# Fitting a minibinder to a GIY-YIG nuclease family protein

A proline lodged in a strand marks this site on a GIY-YIG nuclease family protein from a Nitrospinota bacterium. A helical minibinder of 94 residues lies across it.

Target sequence: MERSGGLYVVVLSLPRPALIKVGALGKIPFGAGTYMYVGSAIAGLEQRIARHKARQGKKLRWHIDYLRQRAKWMDALTFSPDGGECALARRVVEAVEGEWAYPRFGASDCRCRGHLAHAPGSASRAISALRSLGGRELAKGGGPAPMRVE

Starting binder: SIEKGLEFLEEVLKEVKERGKDLTDEELAEVIFKHKEKFNGGKISPEFLYIVTQAAISFRDGKPFPEEIMKHLTSPESKKFAKLAKEVFEELKQ

Backbone model:
């Protein structure tokens, strides 16, 4: 019951341009700014997000894992699963007035433009836009214990 | 446009040629994005940017134009750009 599935957006910051090797894609150019990676989990959103946040002690398995080695973690927000990853990714790019960072980044299972948005502006501006789309902060410090007052 | 993308590529490769093999990946990234920002208000398709980046890496390293990038391109325009980019690459490598 307390395990939830859904969509999430991870917010990363890259202070300077970088060439980052991303698996078989080779060295991909990343400009400075804010990156928003859209993903999903069937269950265990907290565990999935915690895994993305970690730099150490993990195999580099997803495209975001490679970017995370260089980029600073800023936030993660959760979203209703309605509409799926691809629709959320499009809404995110539009909301932050950004662009797709790399074609089909994180989109191996679909045909959309990709799941990584980039905006040259601040992470705080991007996070505000995500909240306006309905993004919610992940519960901190262990989840919903305070919510059981009812 | 393809024409603007080729101008961007040419500027990048000229700077790589002048600075030589000593450019680190970090410095090369700075070169690429410096020229990108001056060009077309920084508006360049991700696939064009990818092509320019792969070309710049190979050019720095004294390697041939990276033909294998074609398999990662999704649009006819990007494939056309890559073919023309190879021509610019070969002319400057001279």
């Amino acid at each position: 019951m307390e395990r939830s599935g859904g969509l999430y957006v991870v917010v990363l910051s890259l202070p300077r341009p970088a060439l980052i090797k991303v698996g078989a894609l080779g060295k991909i150019p990343f400009g400075a700014g804010t990156y928003m990676y859209v993903g999903s989990a069937i269950a265990g959103l907290e565990q999935r997000i915690a895994r993305h946040k970690a730099r150490q002690g993990k195999k580099l398995r997803w495209h975001i894992d490679y970017l995370r080695q260089r980029a600073k973690w800023m936030d993660a927000l959760t979203f209703s699963p309605d509409g799926g990853e691809c629709a959320l990714a499009r809404r995110v790019v539009e909301a932050v007035e950004g662009e797709w960072a790399y074609p089909r980044f994180g989109a191996s299972d679909c045909r959309c433009r990709g799941h990584l948005a980039h905006a040259p502006g601040s992470a705080s501006r991007a996070i505000s836009a995500l909240r306006s789309l309905g993004g919610r902060e992940l519960a901190k410090g262990g989840g919903p214990a305070p919510m059981r007052v009812e | 446009s393809i024409e603007k993308g080729l101008e961007f590529l040419e500027e990048v490769l000229k700077e790589v040629k002048e600075r030589g093999k000593d450019l680190t990946d970090e410095e090369l990234a700075e070169v690429i994005f410096k020229h990108k920002e001056k060009f077309n208000g920084g508006k360049i398709s991700p696939e064009f940017l990818y092509i320019v980046t792969q070309a710049a890496i190979s050019f720095r390293d004294g390697k041939p134009f990276p033909e294998e990038i074609m398999k990662h391109l999704t649009s006819p325009e990007s494939k056309k750009f890559a073919k023309l980019a190879k021509e610019v690459f070969e002319e400057l490598k001279q």

All structures here are computed, and each effect on binding is a judgment drawn from a predicted interface, not a measurement.

That proline is the target's P29. At the start, binder helix 2 covers the target's R16 to L19 and P29 to G31, while helix 3 runs past its K27 and P29 toward Y102 and P103. Mutations always refer to the binder, and each variant is built on and compared with the current lead, initially the starting design.

## Around the target's P29

What happens when L28->M, F33->H, E47->R and L49->S arrive together? They are expected to hurt badly, and the starting design stays. Binder F33 normally covers the target's P17, P29, F30 and G31, with L49 also on P29 and L28 on the target's L19. E47 has no steady partner. The variant cannot be placed reliably on the target, perhaps because histidine and serine make a poor cover for a nonpolar patch.

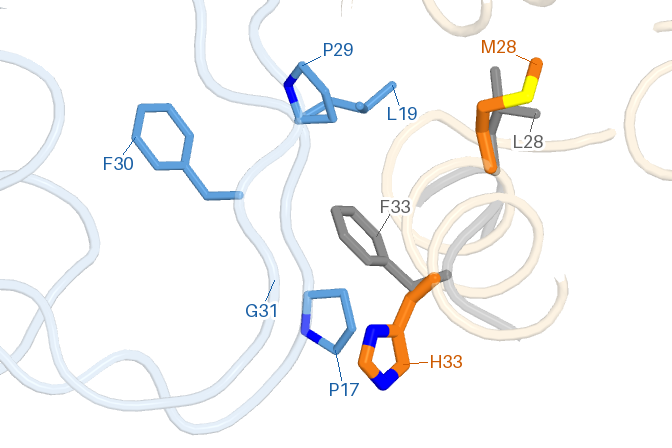
F33->H and L28->M near target P17, L19 and P29 to G31, with old side chains gray, new ones orange and target residues blue. These views use one predicted model apiece and draw its polar contacts as dashes; the discussion ignores those that don't recur across predictions.

How does the pair E26->D and Y50->M fare? It is expected to help, and becomes the current lead. Binder E26 has no steady contact, but the shorter D26 forms a salt bridge with the target's R70. At position 50, tyrosine's contact with target Y102 and its hydrogen bond to the L25 backbone give way to methionine packing on target I28 and P29. Either change could account for the gain.

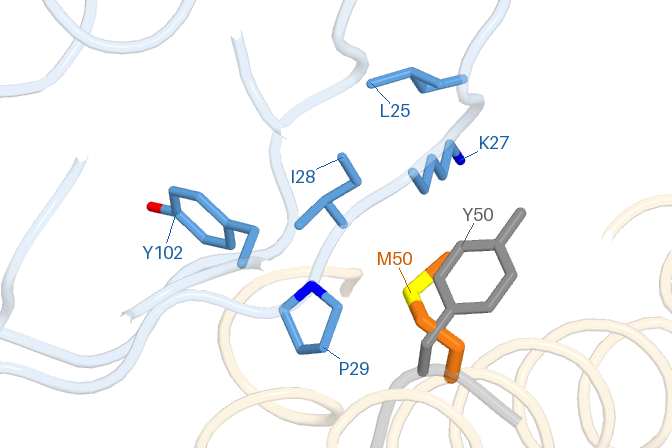
Y50->M beside target L25, I28, P29 and Y102.

What about P46->E, H72->K, S78->G and E91->K? This set is expected to help too, and all four are carried forward. Binder P46 rests on target P103, while glutamate extends along Y102 as well. K72 only grazes the target, and positions 78 and 91 stay clear. Meanwhile binder D26 settles against target A18 and hydrogen-bonds to the L19 backbone, L28 eases off L19, and M50 now lies on Y102. The benefit may come from this overall reseating.

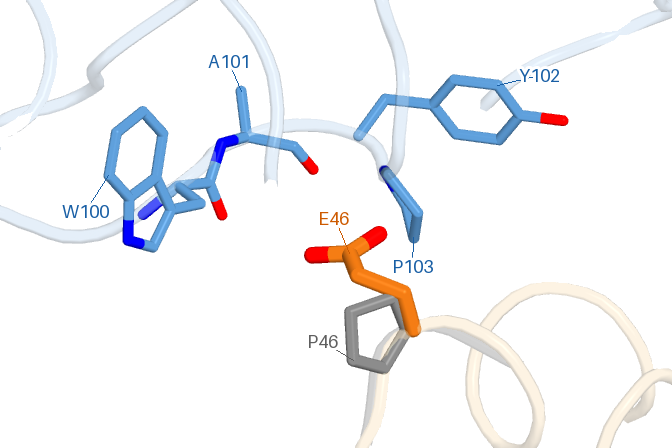
P46->E beside the target's W100 to P103.

Does combining E10->K, M50->Y, V52->S and E68->D matter? No real change in binding is expected, so the current lead stays. Positions 10, 52 and 68 have no steady target contact before or after. The restored tyrosine touches target I28 in addition to Y102, but binder E46 loses Y102. In this setting, tyrosine seems about as acceptable as methionine.

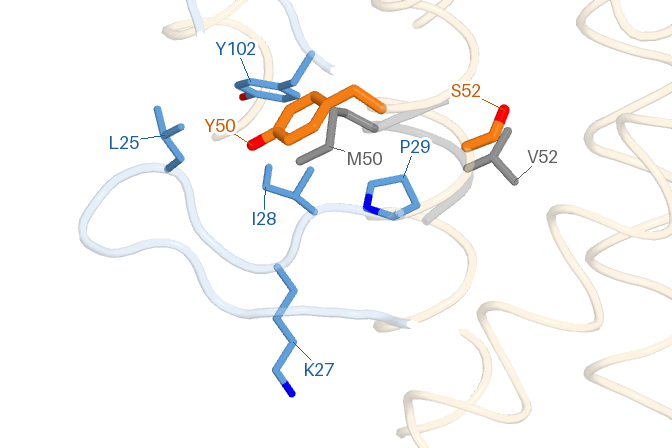
M50->Y and V52->S, with target L25, I28, P29 and Y102.

## Helix 2 along the target's R16 to L19

What follows from D25->E, A29->G, E30->M and E46->D? Together they are expected to hurt severely, and none is kept. Binder E25 retains the salt bridge to target K27 but leaves L19. Glycine gives up alanine's snug fit against target P17, A18 and L19, and can also weaken a helix. M30 packs on target R16 and P17 but cannot replace glutamate's salt bridge to R16, and D46 reaches only P103. Binder D26 also loses its hold on A18 and L19, suggesting that helix 2 sits less closely.

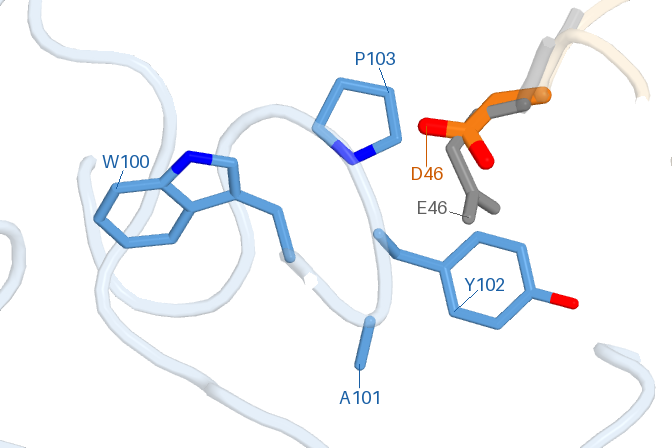
E46->D next to the target's W100 to P103.

Where do D26->L, L28->V, F33->D and K36->E take the design? The variant is expected to hurt greatly and is dropped. It has no dependable modelled placement, so only the old contacts offer clues. Leucine cannot make D26's salt bridge to target R70, and aspartate brings charge to the patch F33 covers. Binder L28 and K36 only brush target L19 and E99, though a glutamate near E99 could be repelled.

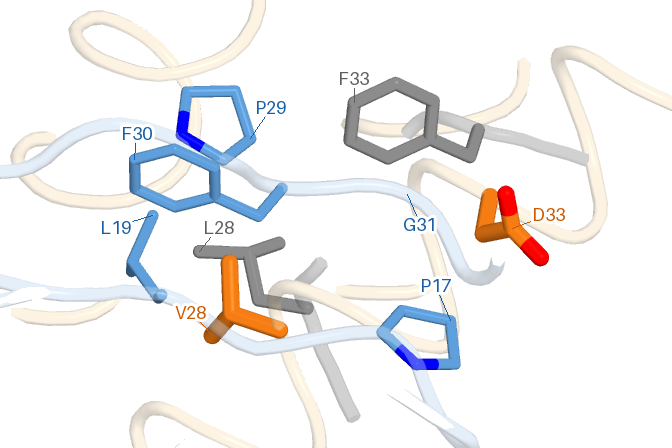
F33->D and L28->V, with target P17, L19 and P29 to G31.

How do A29->L, E30->D, F33->M and Q54->Y play out? A large loss is expected, and the current lead holds. Binder L29 keeps alanine's partners and adds target P29, while Y54 adds a hydrogen bond to the target's L25 backbone alongside glutamine's original one to K27. But D30 loses the R16 salt bridge, M33 retains only P17, and D26 slips off A18 and L19. The larger leucine may prop the helix away, though its effect is not isolated.

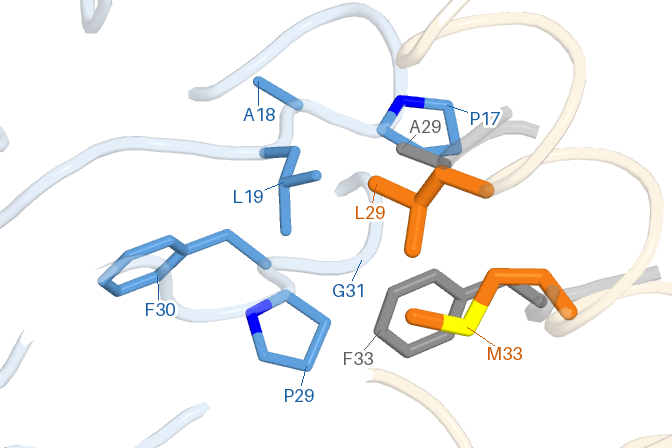
A29->L and F33->M against the target's P17 to L19 and P29 to G31.

What does D26->E do alone? It is expected to hurt, so aspartate stays. The binder loses the packing on target A18, the hydrogen bond to the L19 backbone and the salt bridge to R70, and glutamate finds no steady substitute. Since the charge is unchanged, length is the likely issue: the shorter side chain appears to hold its carboxylate where both backbone and arginine can meet it.

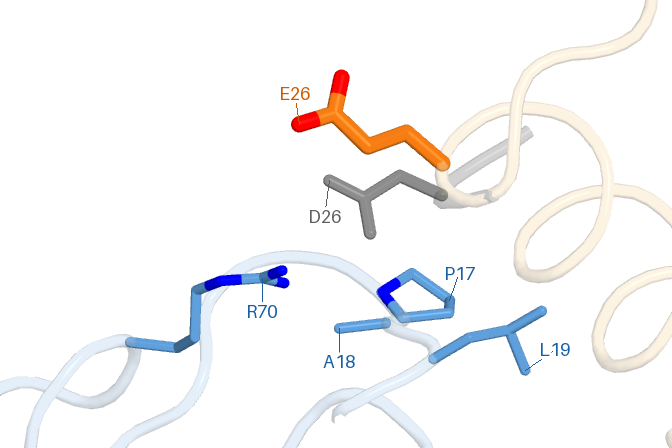
D26->E near target P17, A18, L19 and R70.

## Positions away from the target

What is the effect of V52->S by itself? It is expected to be neutral and is not adopted. Neither side chain has a steady target contact, although binder E46 again loses target Y102. That particular contact seems dispensable here.

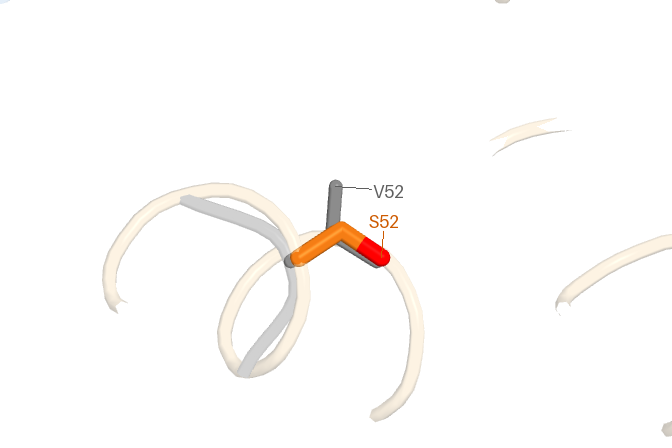
V52->S, with no target residue near enough to draw.

And L92->Y, in helix 5? This mutation is expected to help and joins the current lead. Neither residue holds a contact with the target, so direct interactions do not explain it. In the new model, binder M50 adds target P103, E46 packs on W100 and forms a salt bridge with R113, and K36 pairs with target E99. An indirect adjustment of the binder's seating is possible.

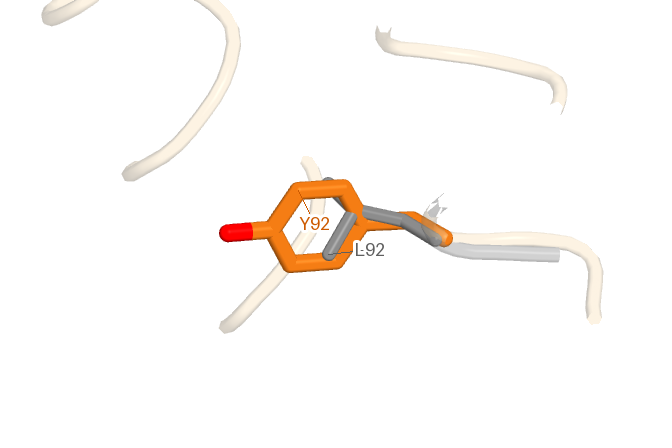
L92->Y, with the old binder laid onto the new pose and no target residue near enough to draw.

## The target's W100 loop and the neighbouring strands

How does the binder respond to D26->V, F33->Y, E46->Q and K72->V? The combination is expected to hurt sharply and is set aside. Binder Y33 keeps phenylalanine's packing and adds hydrogen bonds to the target's P29 and G31 backbone. However, V26 abandons A18, L19 and R70, and Q46 hydrogen-bonds to the W100 backbone but lacks the R113 salt bridge. V72 gives up a faint touch on target L25, and binder K36 parts from E99. The lost charge pairs plausibly outweigh the new hydrogen bonds.

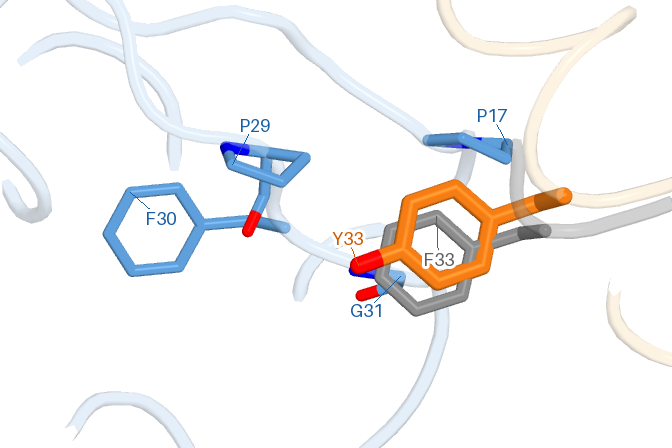
F33->Y against target P17, P29, F30 and G31.

What comes of M50->W? On its own it is expected to hurt, and methionine remains. Binder M50 lies on target Y102 and P103, whereas tryptophan keeps only Y102. A flexible chain may follow this surface better than a broad, rigid ring.

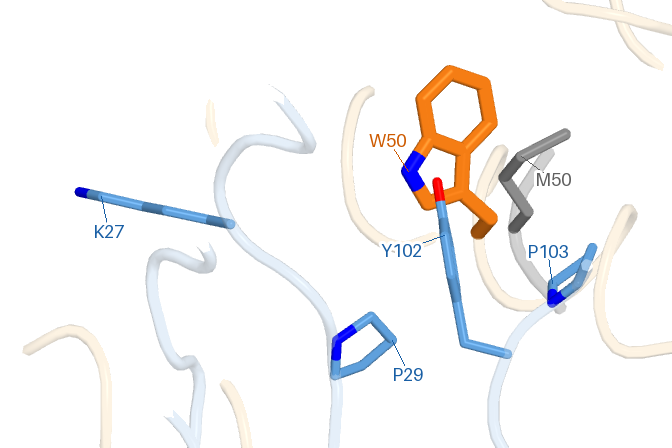
M50->W near target K27, P29, Y102 and P103.

What if D26->E, E46->P, M50->Y and K72->H restore the starting residues at those positions? That is expected to hurt, leaving the current lead in place. Binder E26 merely skims target P17 and R70, and P46 keeps Y102 and P103 but loses W100 and R113. Y50 moves from Y102 and P103 to target I28, F105 and the L25 backbone, while H72 packs more closely on L25. D26->E is unfavorable alone, so it probably contributes.

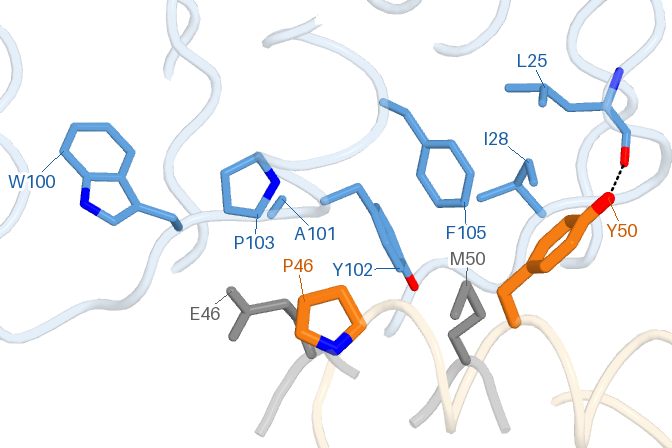
E46->P and M50->Y among target L25, I28, W100 to P103 and F105.

What results from D26->E, K36->R, E46->W and I57->W? These are expected to hurt heavily and go no further. Binder E26 trades its usual partners for a salt bridge to target R16, while R36 preserves the one to E99. W46 spreads over target I28, P29 and A101 to P103 but loses W100 and R113. W57 keeps target K27 but leaves L19, and binder D25 stops packing on both. The bulky rings may disturb the fit along the strands.

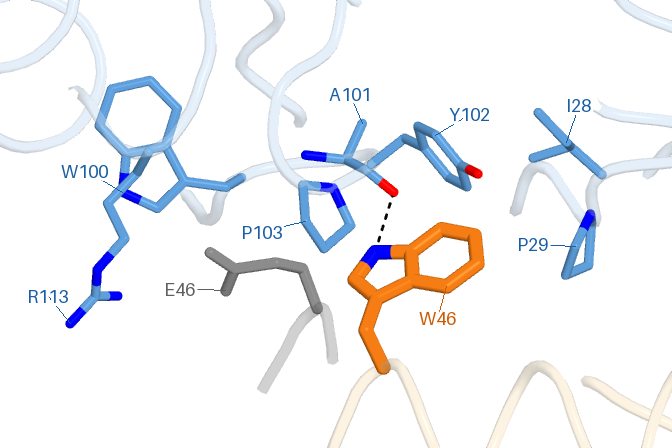
E46->W with target I28, P29, W100 to P103 and R113.

How does E46->D work out alongside M50->Y? The pair is expected to hurt and is rejected. Binder D46 keeps only target P103, apparently too short to span W100 and R113, and Y50 exchanges Y102 and P103 for I28. Binder D26 also loses A18 and L19, and K36 loses E99. Position 46 seems to suit the longer acid, the reverse of position 26.

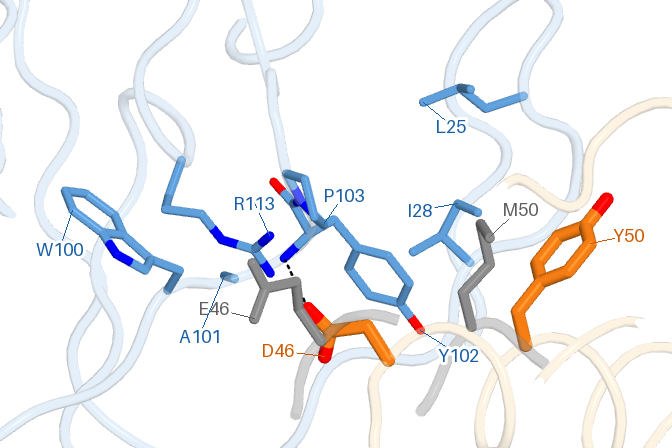
E46->D and M50->Y with target L25, I28, W100 to P103 and R113.

What do E30->S and E46->R bring? They are expected to hurt, and both glutamates stay. Binder S30 loses the salt bridge to target R16 and hardly reaches P17. R46 still packs on target W100, Y102 and P103, even hydrogen-bonding to the W100 backbone, but sets a positive charge beside R113. Losing an acid at either arginine could explain the result.

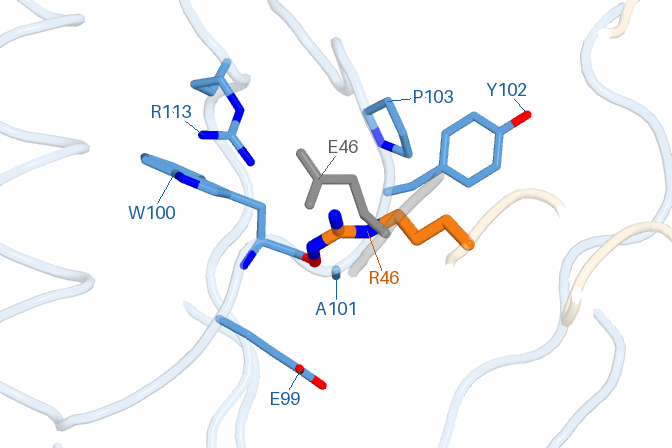
E46->R beside the target's E99 to P103 and R113.

What about F33->W, H35->L, F39->W and M50->Y? This variant is expected to hurt and is not retained. Binder W33 keeps phenylalanine's partners, adds target H118 and hydrogen-bonds to the P29 backbone. Y50 keeps target Y102, swaps P103 for I28 and bonds to the L25 backbone. Positions 35 and 39 make no steady target contact either way. The contacts offer no clear explanation for the decline.

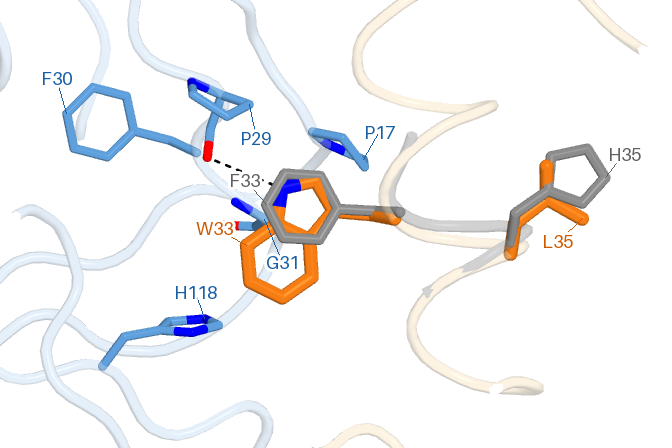
F33->W and H35->L, with target P17, P29 to G31 and H118.

## What this target wants

The best design is the lead reached with L92->Y, which also carries E26->D, P46->E, Y50->M, H72->K, S78->G and E91->K. Its predicted binding is far better than the starting design's, and its interface is modelled with confidence.

Final binder: SIEKGLEFLEEVLKEVKERGKDLTDDELAEVIFKHKEKFNGGKISEEFLMIVTQAAISFRDGKPFPEEIMKKLTSPEGKKFAKLAKEVFEKYKQ

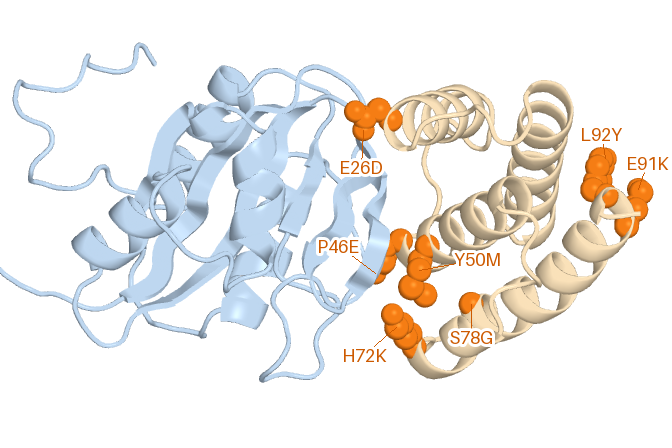
The final complex, with the target pale blue, the binder pale orange and side chains that differ from the start as orange spheres.

The predictions favor a nonpolar centre of modest bulk. Binder F33 covers the target's P17 and P29 to G31, the small A29 fits against P17 to L19, L49 and T53 rest on P29, and I57 lies on L19 and K27. Q54 adds a hydrogen bond to the target's K27 backbone. Flexible M50 suits target Y102 and P103, with tyrosine tolerated in one setting.

Around that centre, the predictions favor complementary charges of the proper length: binder D26 for target R70 and the L19 backbone, E46 for R113 and the W100 loop, E30 for R16, D25 for K27, and K36 for E99. They also favor Y92, for reasons that remain unclear.

The clearest changes to avoid are glutamate at binder position 26 and tryptophan at 50, each tested alone. Replacing F33, resizing A29, or giving up E30 or E46 also looks unfavorable, though that evidence comes only from combined mutations.